The target is a type II toxin-antitoxin system RelE/ParE family toxin from Methanoregula sp.

Target sequence: MDIVGFKTPELQAICESEREANRKLGAPCAKKLRTRLSEIQAAPFATNLPAGNPHELKRERAGEYSLSLVGLVRLTFVPANSPVPTKDGRIDWSKVNKVTIEYIGNYHDY

Starting nanobody, numbered sequentially along the chain rather than by an antibody scheme: QVQLVESGGGLVQPGRSLRLSCAASGYTPNFNYKAWYRQAPGKQRELVASIFSSGYTSYADSVKGRFTISRDNGKNTVYLQMNSLKPEDTAVYYCNVGAGEYWGQGTQVTVSS

Computed backbone of the complex, before any changes:
């Protein structure tokens, strides 16, 4: 999949700099992030992601797709296809091949 | 309980503009993904435009350059500005949040001379 953007400049820095990822996330989580980003880039579509319990989020985070990092820390992304692929009023993740990185953190704390 | 109310529909001549609004109840979460769909008589409901809380937008090919989706996170409201309206835009327009979970009742848009 093509990673075509990031929600914030801070998130971009974390994803594109090993030093910044280590500083913000710690070494184990930063290593996992690199693995997940590589898997995202290699997968043809979101549903082809091989690891990290890939799944769509619900409720207020519906529209995000989640991958595990370390512990409760997650990496999420949103579709960047134009238009967003849909089936029966829902996002069709089997046709999503362009993404924007949306969030890194623990959304369970809310 | 999620409550969505669409407004701004009506009858207009081709080439004119309408602005649709979808207001959520003050108790409704401000969902990350919001979309406008439309359904013409005898046709399937189709995606028109979508927007994320980050401001990223996408559009159906048939409306690109004419329609603009926007949101006001402070008011928990999503808008659809519809310019250069055509008869083929005639439909009931629905607000959607929760990636298909919650729908408004719809607002009729009719484009006719």
């Amino acid at each position: 999949m093509d990673i075509v953007g990031f929600k914030t400049p801070e998130l971009q820095a974390i994803c594109e700099s090993e030093r910044e990822a280590n500083r913000k996330l710690g070494a184990p989580c930063a290593k996992k992030l690199r693995t997940r980003l590589s898997e995202i880039q290699a997968a043809p579509f979101a549903t082809n992601l091989p690891a990290g319990n890939p799944h769509e989020l619900k409720r207020e985070r519906a529209g995000e797709y989640s991958l595990s990092l370390v512990g409760l820390v997650r990496l999420t992304f949103v579709p960047a296809n134009s238009p967003v692929p849909t089936k029966d009023g829902r996002i069709d993740w089997s046709k999503v091949n362009k993404v924007t990185i949306e969030y890194i953190g623990n959304y369970h704390d809310y | 309980q999620v409550q969505l109310v669409e407004s701004g529909g009506g009858l207009v001549q081709p080439g004119r503009s309408l602005r649709l609004s979808c207001a959520a109840s003050g108790y409704t979460p401000n969902f990350n993904y919001k979309a406008w769909y439309r359904q013409a008589p005898g046709k399937q409901r189709e995606l028109v435009a979508s927007i994320f809380s980050s401001g990223y937008t996408s559009y159906a090919d048939s409306v690109k350059g004419r329609f603009t989706i926007s949101r006001d996170n402070g008011k928990n409201t999503v808008y659809l500005q519809m310019n250069s309206l055509k008869p083929e835009d005639t439909a009931v327009y629905y607000c959607n949040v929760g990636a298909g979970e919650y729908w408004g009742q719809g607002t009729q848009v009719t484009v006719s001379s």

All structures and changes in binding described here are computational predictions, not experimental observations.

The first variant carries S58L in the binder's CDR2. The predicted affinity conferred by this substitution falls far below that of the starting design. Binder S58 rests against S82 and P83 in a target loop and forms a hydrogen bond with the backbone of target V84. With leucine in its place, the model finds no reliable arrangement of the complex. Leucine has no hydroxyl and needs more room than serine, so either the missing hydrogen bond or crowding of the loop could be responsible. S58 is retained.

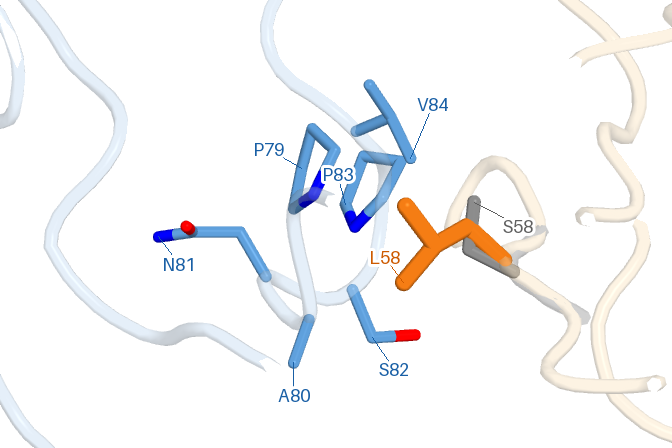
S58L beside target residues P79 to V84, with the variant laid onto the earlier design's pose; in the close-ups the old side chain is gray, the new one orange and the target's residues blue. Here and below, any dashes link polar atoms that lie close in one sampled model; the text counts only contacts that most of the models share.

Carrying S50T, also in CDR2, the binder is predicted to improve on the starting design. Serine at this position only grazes target V84, whereas threonine packs against it. Threonine keeps the hydroxyl and adds a methyl group, which plausibly fills a small gap beside the nonpolar valine. Binder S58 loses its contact with target P83, but the net change is favorable, and the S50T variant becomes the best design so far.

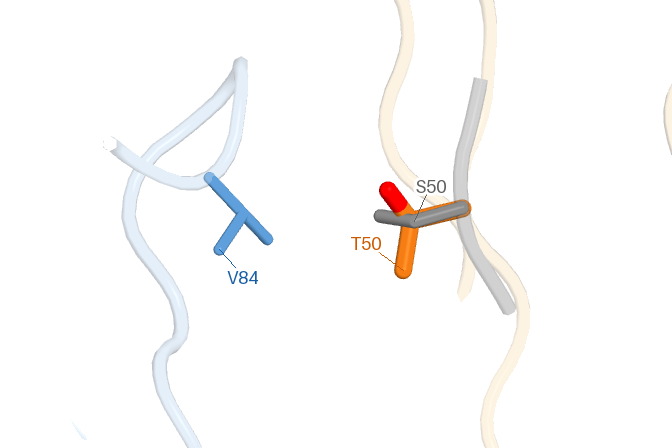
S50T and target V84.

Next to the best design so far, the T28S variant is expected to bind the target about equally well. Neither threonine nor serine at this CDR1 position makes a persistent contact with the target, so removing the methyl group changes little. Elsewhere, binder F52 picks up a contact with target V84 and binder S58 with target P83, without a clear benefit. The substitution is not carried forward.

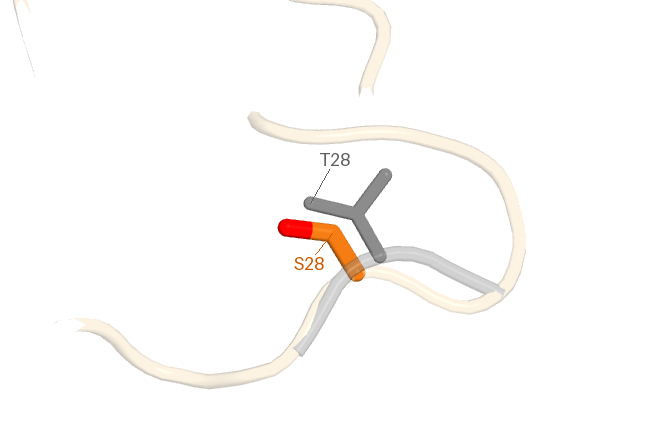
T28S, with no target residue near enough to be drawn.

The binder bearing P29G in CDR1 and Y102R in CDR3 is predicted to engage the target more tightly than the best design so far does. Binder residue 29 merely brushes target E60 before and after the change, and binder residue 102 has no lasting target contact as either tyrosine or arginine. The new interactions appear elsewhere: binder Y56 forms a hydrogen bond with the backbone of target N81, and binder E101 with the backbone of target R59. Exchanging rigid proline for flexible glycine may let CDR1 settle differently, and the arginine may influence its neighbor E101, but the two substitutions arrive together and neither can be given the credit. Both join S50T in the best design so far.

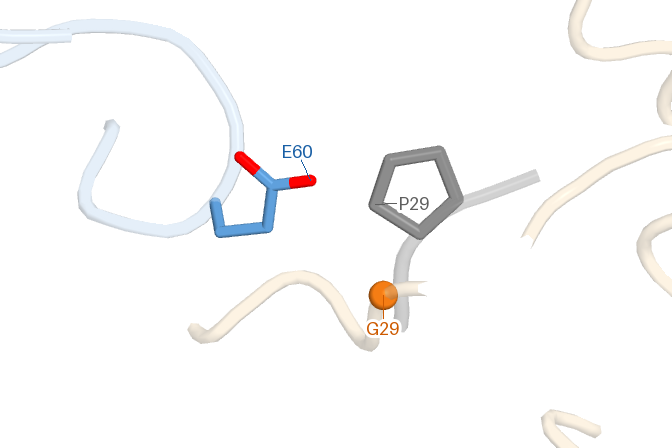
P29G, one of this variant's two substitutions, and target E60.

The affinity conferred by S53R, in CDR2, is computed to trail that of the best design so far by a wide margin. Binder S53 forms hydrogen bonds with target K7 and E102, a small polar group serving partners of opposite charge. Arginine gives these up for a salt bridge with target E64 and a hydrogen bond to the backbone of target E60. It also brings its positive charge close to target K7 and R61, and binder N32 loses its own hydrogen bond to E64. The repulsion and the disturbed polar network probably outweigh the salt bridge, a reminder that a new charge has to suit all of its neighbors. Serine stays.

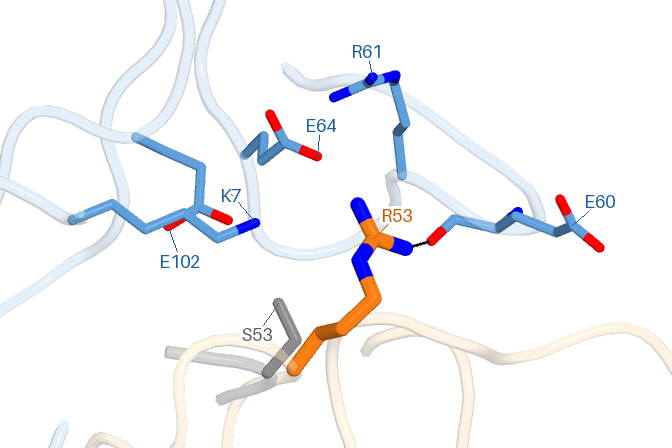
S53R among target K7, E60, R61, E64 and E102.

Carrying N30L in CDR1, the binder is severely impaired in predicted binding relative to the best design so far. Binder N30 makes only glancing contact with target E60, yet the leucine variant cannot be placed on the target with confidence. The contacts do not explain so large an effect. Asparagine may help shape the loop that presents binder F31 and N32 to the target, though this is conjecture. The substitution is discarded.

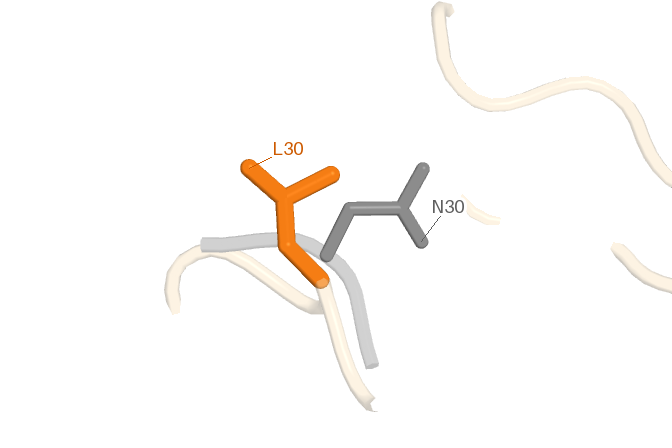
N30L, with no target residue close enough to appear.

Next to the best design so far, the variant with Y56M in CDR2 and G100R in CDR3 is predicted to bind far worse. Binder Y56 lies against target A80 and forms hydrogen bonds with the backbone of A80 and N81, while binder G100 makes a backbone-to-backbone hydrogen bond with target G89. The variant has no dependable binding mode. Methionine lacks both the ring and the hydroxyl of tyrosine, and arginine adds bulk where the two backbones approach closely. Either change could be damaging, and neither is kept.

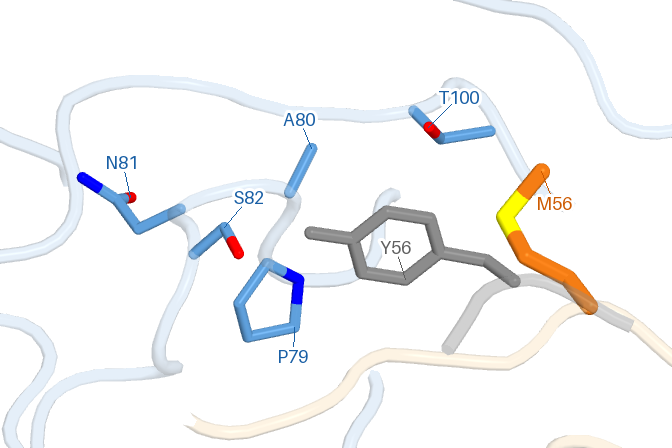
Y56M, one of this variant's two substitutions, with target P79, A80, N81, S82 and T100.

The binder bearing Y33L in CDR1 is expected to engage the target much less tightly than the best design so far does. Binder Y33 packs against target I91, and with leucine there the model no longer settles on a complex. Leucine might seem a natural partner for isoleucine, but it is shorter than tyrosine and branched rather than flat. The result suggests that reach and shape matter here as well as nonpolar character. Y33 is retained.

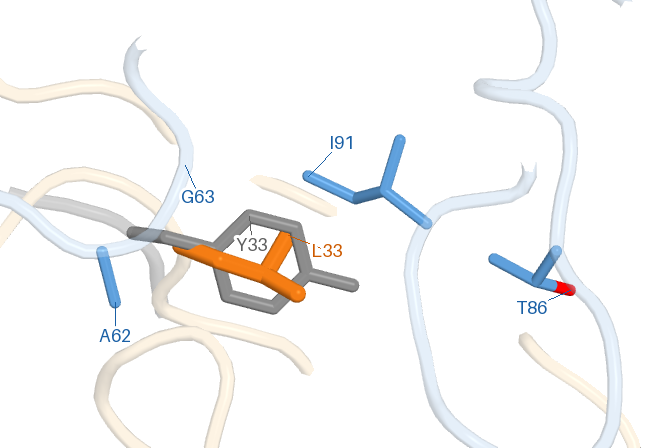
Y33L with target A62, G63, T86 and I91, the variant being laid onto the earlier design's pose.

The predicted affinity conferred by N32F in CDR1 together with G98P in CDR3 lies far below that of the best design so far. Binder N32 pairs its backbone with that of target E60 and forms further hydrogen bonds with target E64 and E102. Binder G98 sits in light contact with target R59 and A62. No convincing complex is obtained for the variant. Phenylalanine cannot offer the glutamates a side-chain hydrogen bond, and proline restricts a backbone that glycine leaves free, so the loss cannot be assigned to one substitution. Both are dropped.

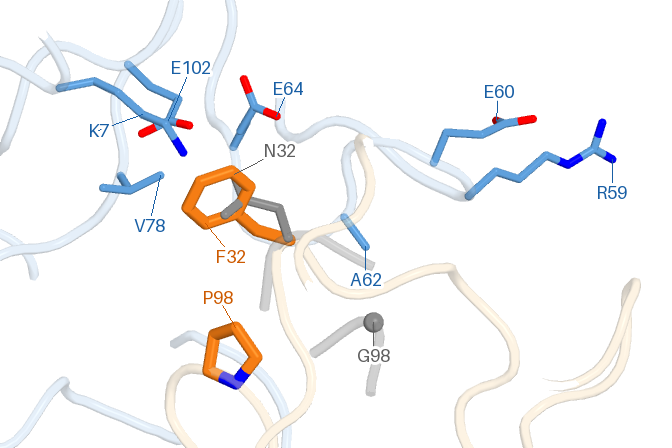
The variant carrying N32F and G98P, near target K7, R59, E60, A62, E64, V78 and E102.

Carrying Y56K, the binder is greatly impaired in computed binding compared with the best design so far. The tyrosine's packing on target A80 and its hydrogen bonds to the A80 and N81 backbone give way to an uncertain placement of the whole binder. Lysine can donate hydrogen bonds, but it is flexible, charged and without a flat face to lay against the loop. Since the methionine variant also lacks a ring, aromatic packing is a reasonable guess at what this position needs, although G100R clouds that comparison. Lysine is not adopted.

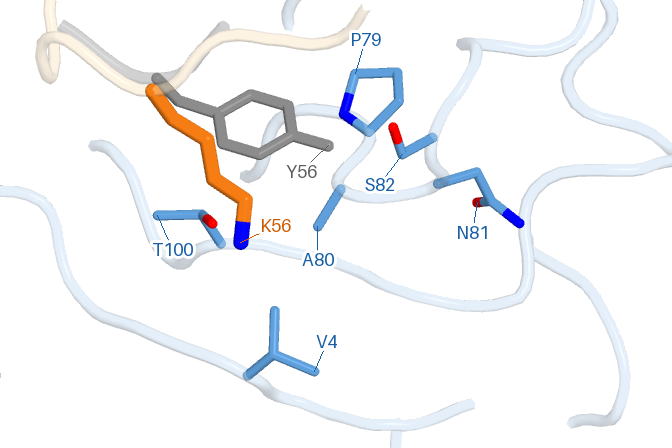
Y56K with target V4, P79, A80, N81, S82 and T100.

Next to the best design so far, the variant with S54F in CDR2 is predicted to bind worse. Binder S54 touches target K7, and phenylalanine extends this contact to target V78, T100 and E102. Binder Y27 also comes to rest on target E60, and binder Y37 gains a hydrogen bond to the backbone of target G89. However, the neighboring binder S53 loses its hydrogen bond to K7. A nonpolar ring pressed against charged K7 and E102 may cost more in polar interactions than it returns in packing, so a broader contact need not be a better one. S54 is retained.

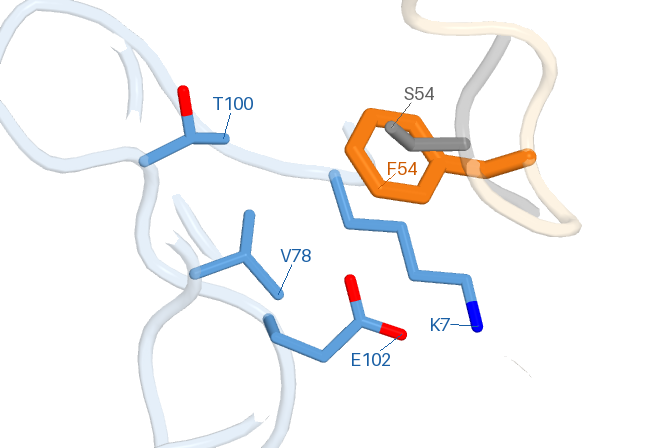
S54F with target K7, V78, T100 and E102.

The binder bearing N32F and T50S is modelled as engaging the target far less tightly than the best design so far does. The first substitution removes the amide that bonds with target E64 and E102, and the second removes the methyl group at the contact with target V84. The model again fails to place the binder reliably. Both variants containing F32 behave this way, which casts suspicion on a bulky nonpolar residue beside the glutamates, but each also carries another change. Neither substitution is carried forward.

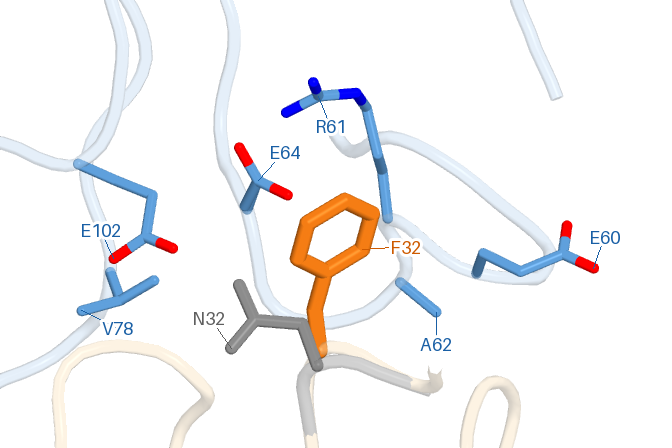
N32F, one of this variant's two substitutions, laid onto the earlier design's pose with target E60, R61, A62, E64, V78 and E102.

The affinity conferred by E101G, in CDR3, is predicted to fall well short of that of the best design so far. Binder E101 packs against target K58 and forms a hydrogen bond with the backbone of target R59, placing a negative charge beside two basic residues. The glycine variant yields no trustworthy complex. Glycine removes the whole side chain and also loosens the loop, and either effect could contribute. The glutamate stays.

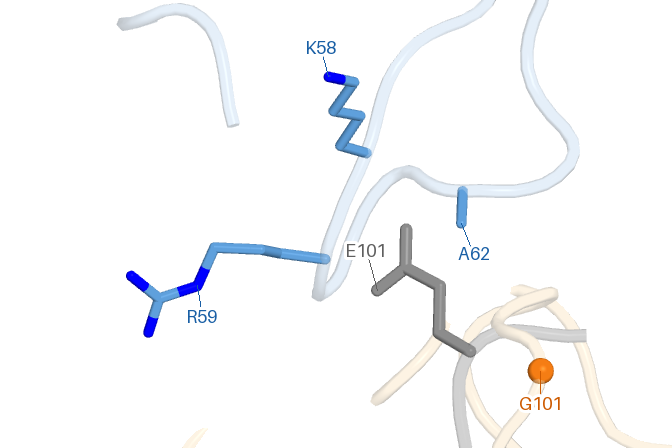
E101G with target K58, R59 and A62, the variant being laid onto the earlier design's pose.

Carrying T50S alone, the binder is impaired in predicted binding relative to the best design so far. Threonine's packing against target V84 shrinks to a marginal touch, mirroring the gain from S50T and supporting the value of that methyl group. This loss is smaller than the one seen when N32F accompanies the reversion, so N32F probably adds damage of its own. T50 is retained.

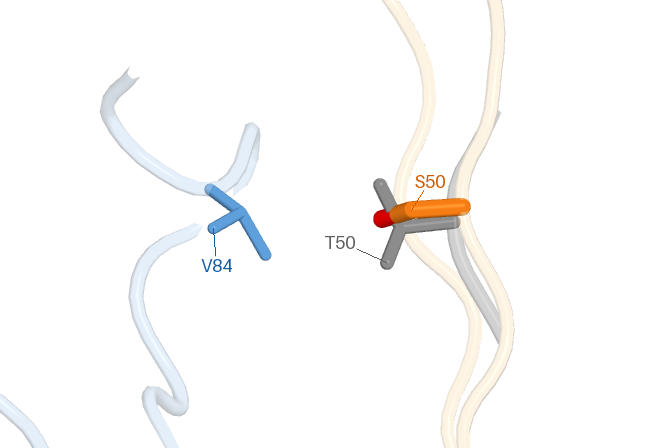
T50S and target V84.

Next to the best design so far, the E101V variant is expected to bind far worse. The glutamate's contacts with target K58 and the R59 backbone are at stake again, and the position of the binder again becomes uncertain. Valine restores some of the bulk that glycine lacks and is much less flexible, yet it does not rescue the complex. What both replacements lack is a long side chain ending in a carboxylate, which is the likeliest requirement here. E101 is kept.

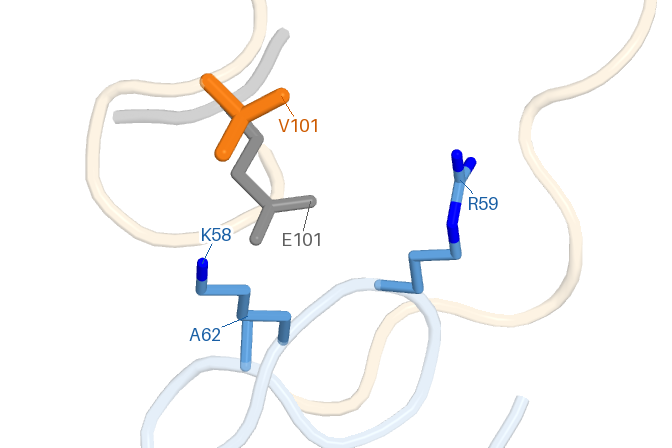
E101V with target K58, R59 and A62.

The binder bearing Y56W is predicted to engage the target much more tightly than the best design so far does. Tyrosine packs on target A80 and forms hydrogen bonds with the backbone of A80 and N81. Tryptophan loses those bonds but spreads its larger ring across target P79, A80, N81 and V84. Binder L47 also gains contact with target T86, while binder S58 loses its hydrogen bond to the V84 backbone. Taken with the lysine and methionine variants, this suggests that a broad aromatic face matters more at position 56 than a hydroxyl does. It also suggests that the S58 hydrogen bond is dispensable, making bulk the likelier problem with S58L. Y56W is carried forward.

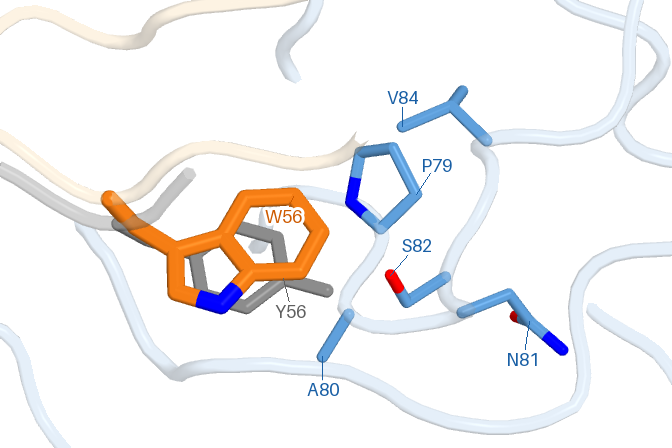
Y56W with target P79, A80, N81, S82 and V84.

This last variant is the best design overall. It combines P29G, S50T, Y56W and Y102R, has a confidently modelled interface, and is predicted to bind far better than the starting nanobody.

Final sequence: QVQLVESGGGLVQPGRSLRLSCAASGYTGNFNYKAWYRQAPGKQRELVATIFSSGWTSYADSVKGRFTISRDNGKNTVYLQMNSLKPEDTAVYYCNVGAGERWGQGTQVTVSS

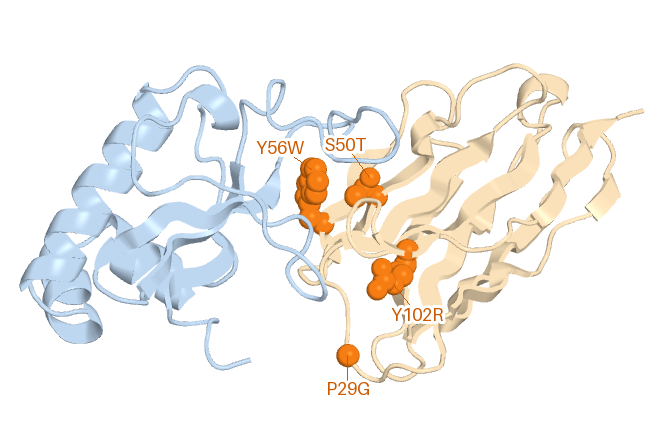
The final complex, with the target in pale blue, the binder in pale orange and the side chains that differ from the starting design as orange spheres.

Against this target, the predictions favor close-fitting packing along the stretch from V78 to I91. That surface takes a large aromatic residue at binder position 56, threonine rather than serine at 50, and a small residue at 58. Binder Y33 against target I91 is best left aromatic. Binder F52, covering target G63, V78 and P79, and the framework residues Y37, L47 and W103 also contribute to the modelled interface, though no variant tests them.

Around the target's charged residues, the predictions favor well-matched polar side chains: asparagine at binder position 32 for target E60, E64 and E102, serines at binder positions 53 and 54 beside target K7, and glutamate at binder position 101 beside target K58 and R59. They also favor keeping binder N30, and the P29G and Y102R pair, despite little direct contact. They disfavor a positive charge at binder positions 53 or 56, bulky nonpolar residues at 54, 58 and probably 32, and loss of the carboxylate at 101. The glycines at binder positions 98 and 100 are changed only in combination, so keeping them is a precaution rather than a demonstrated need.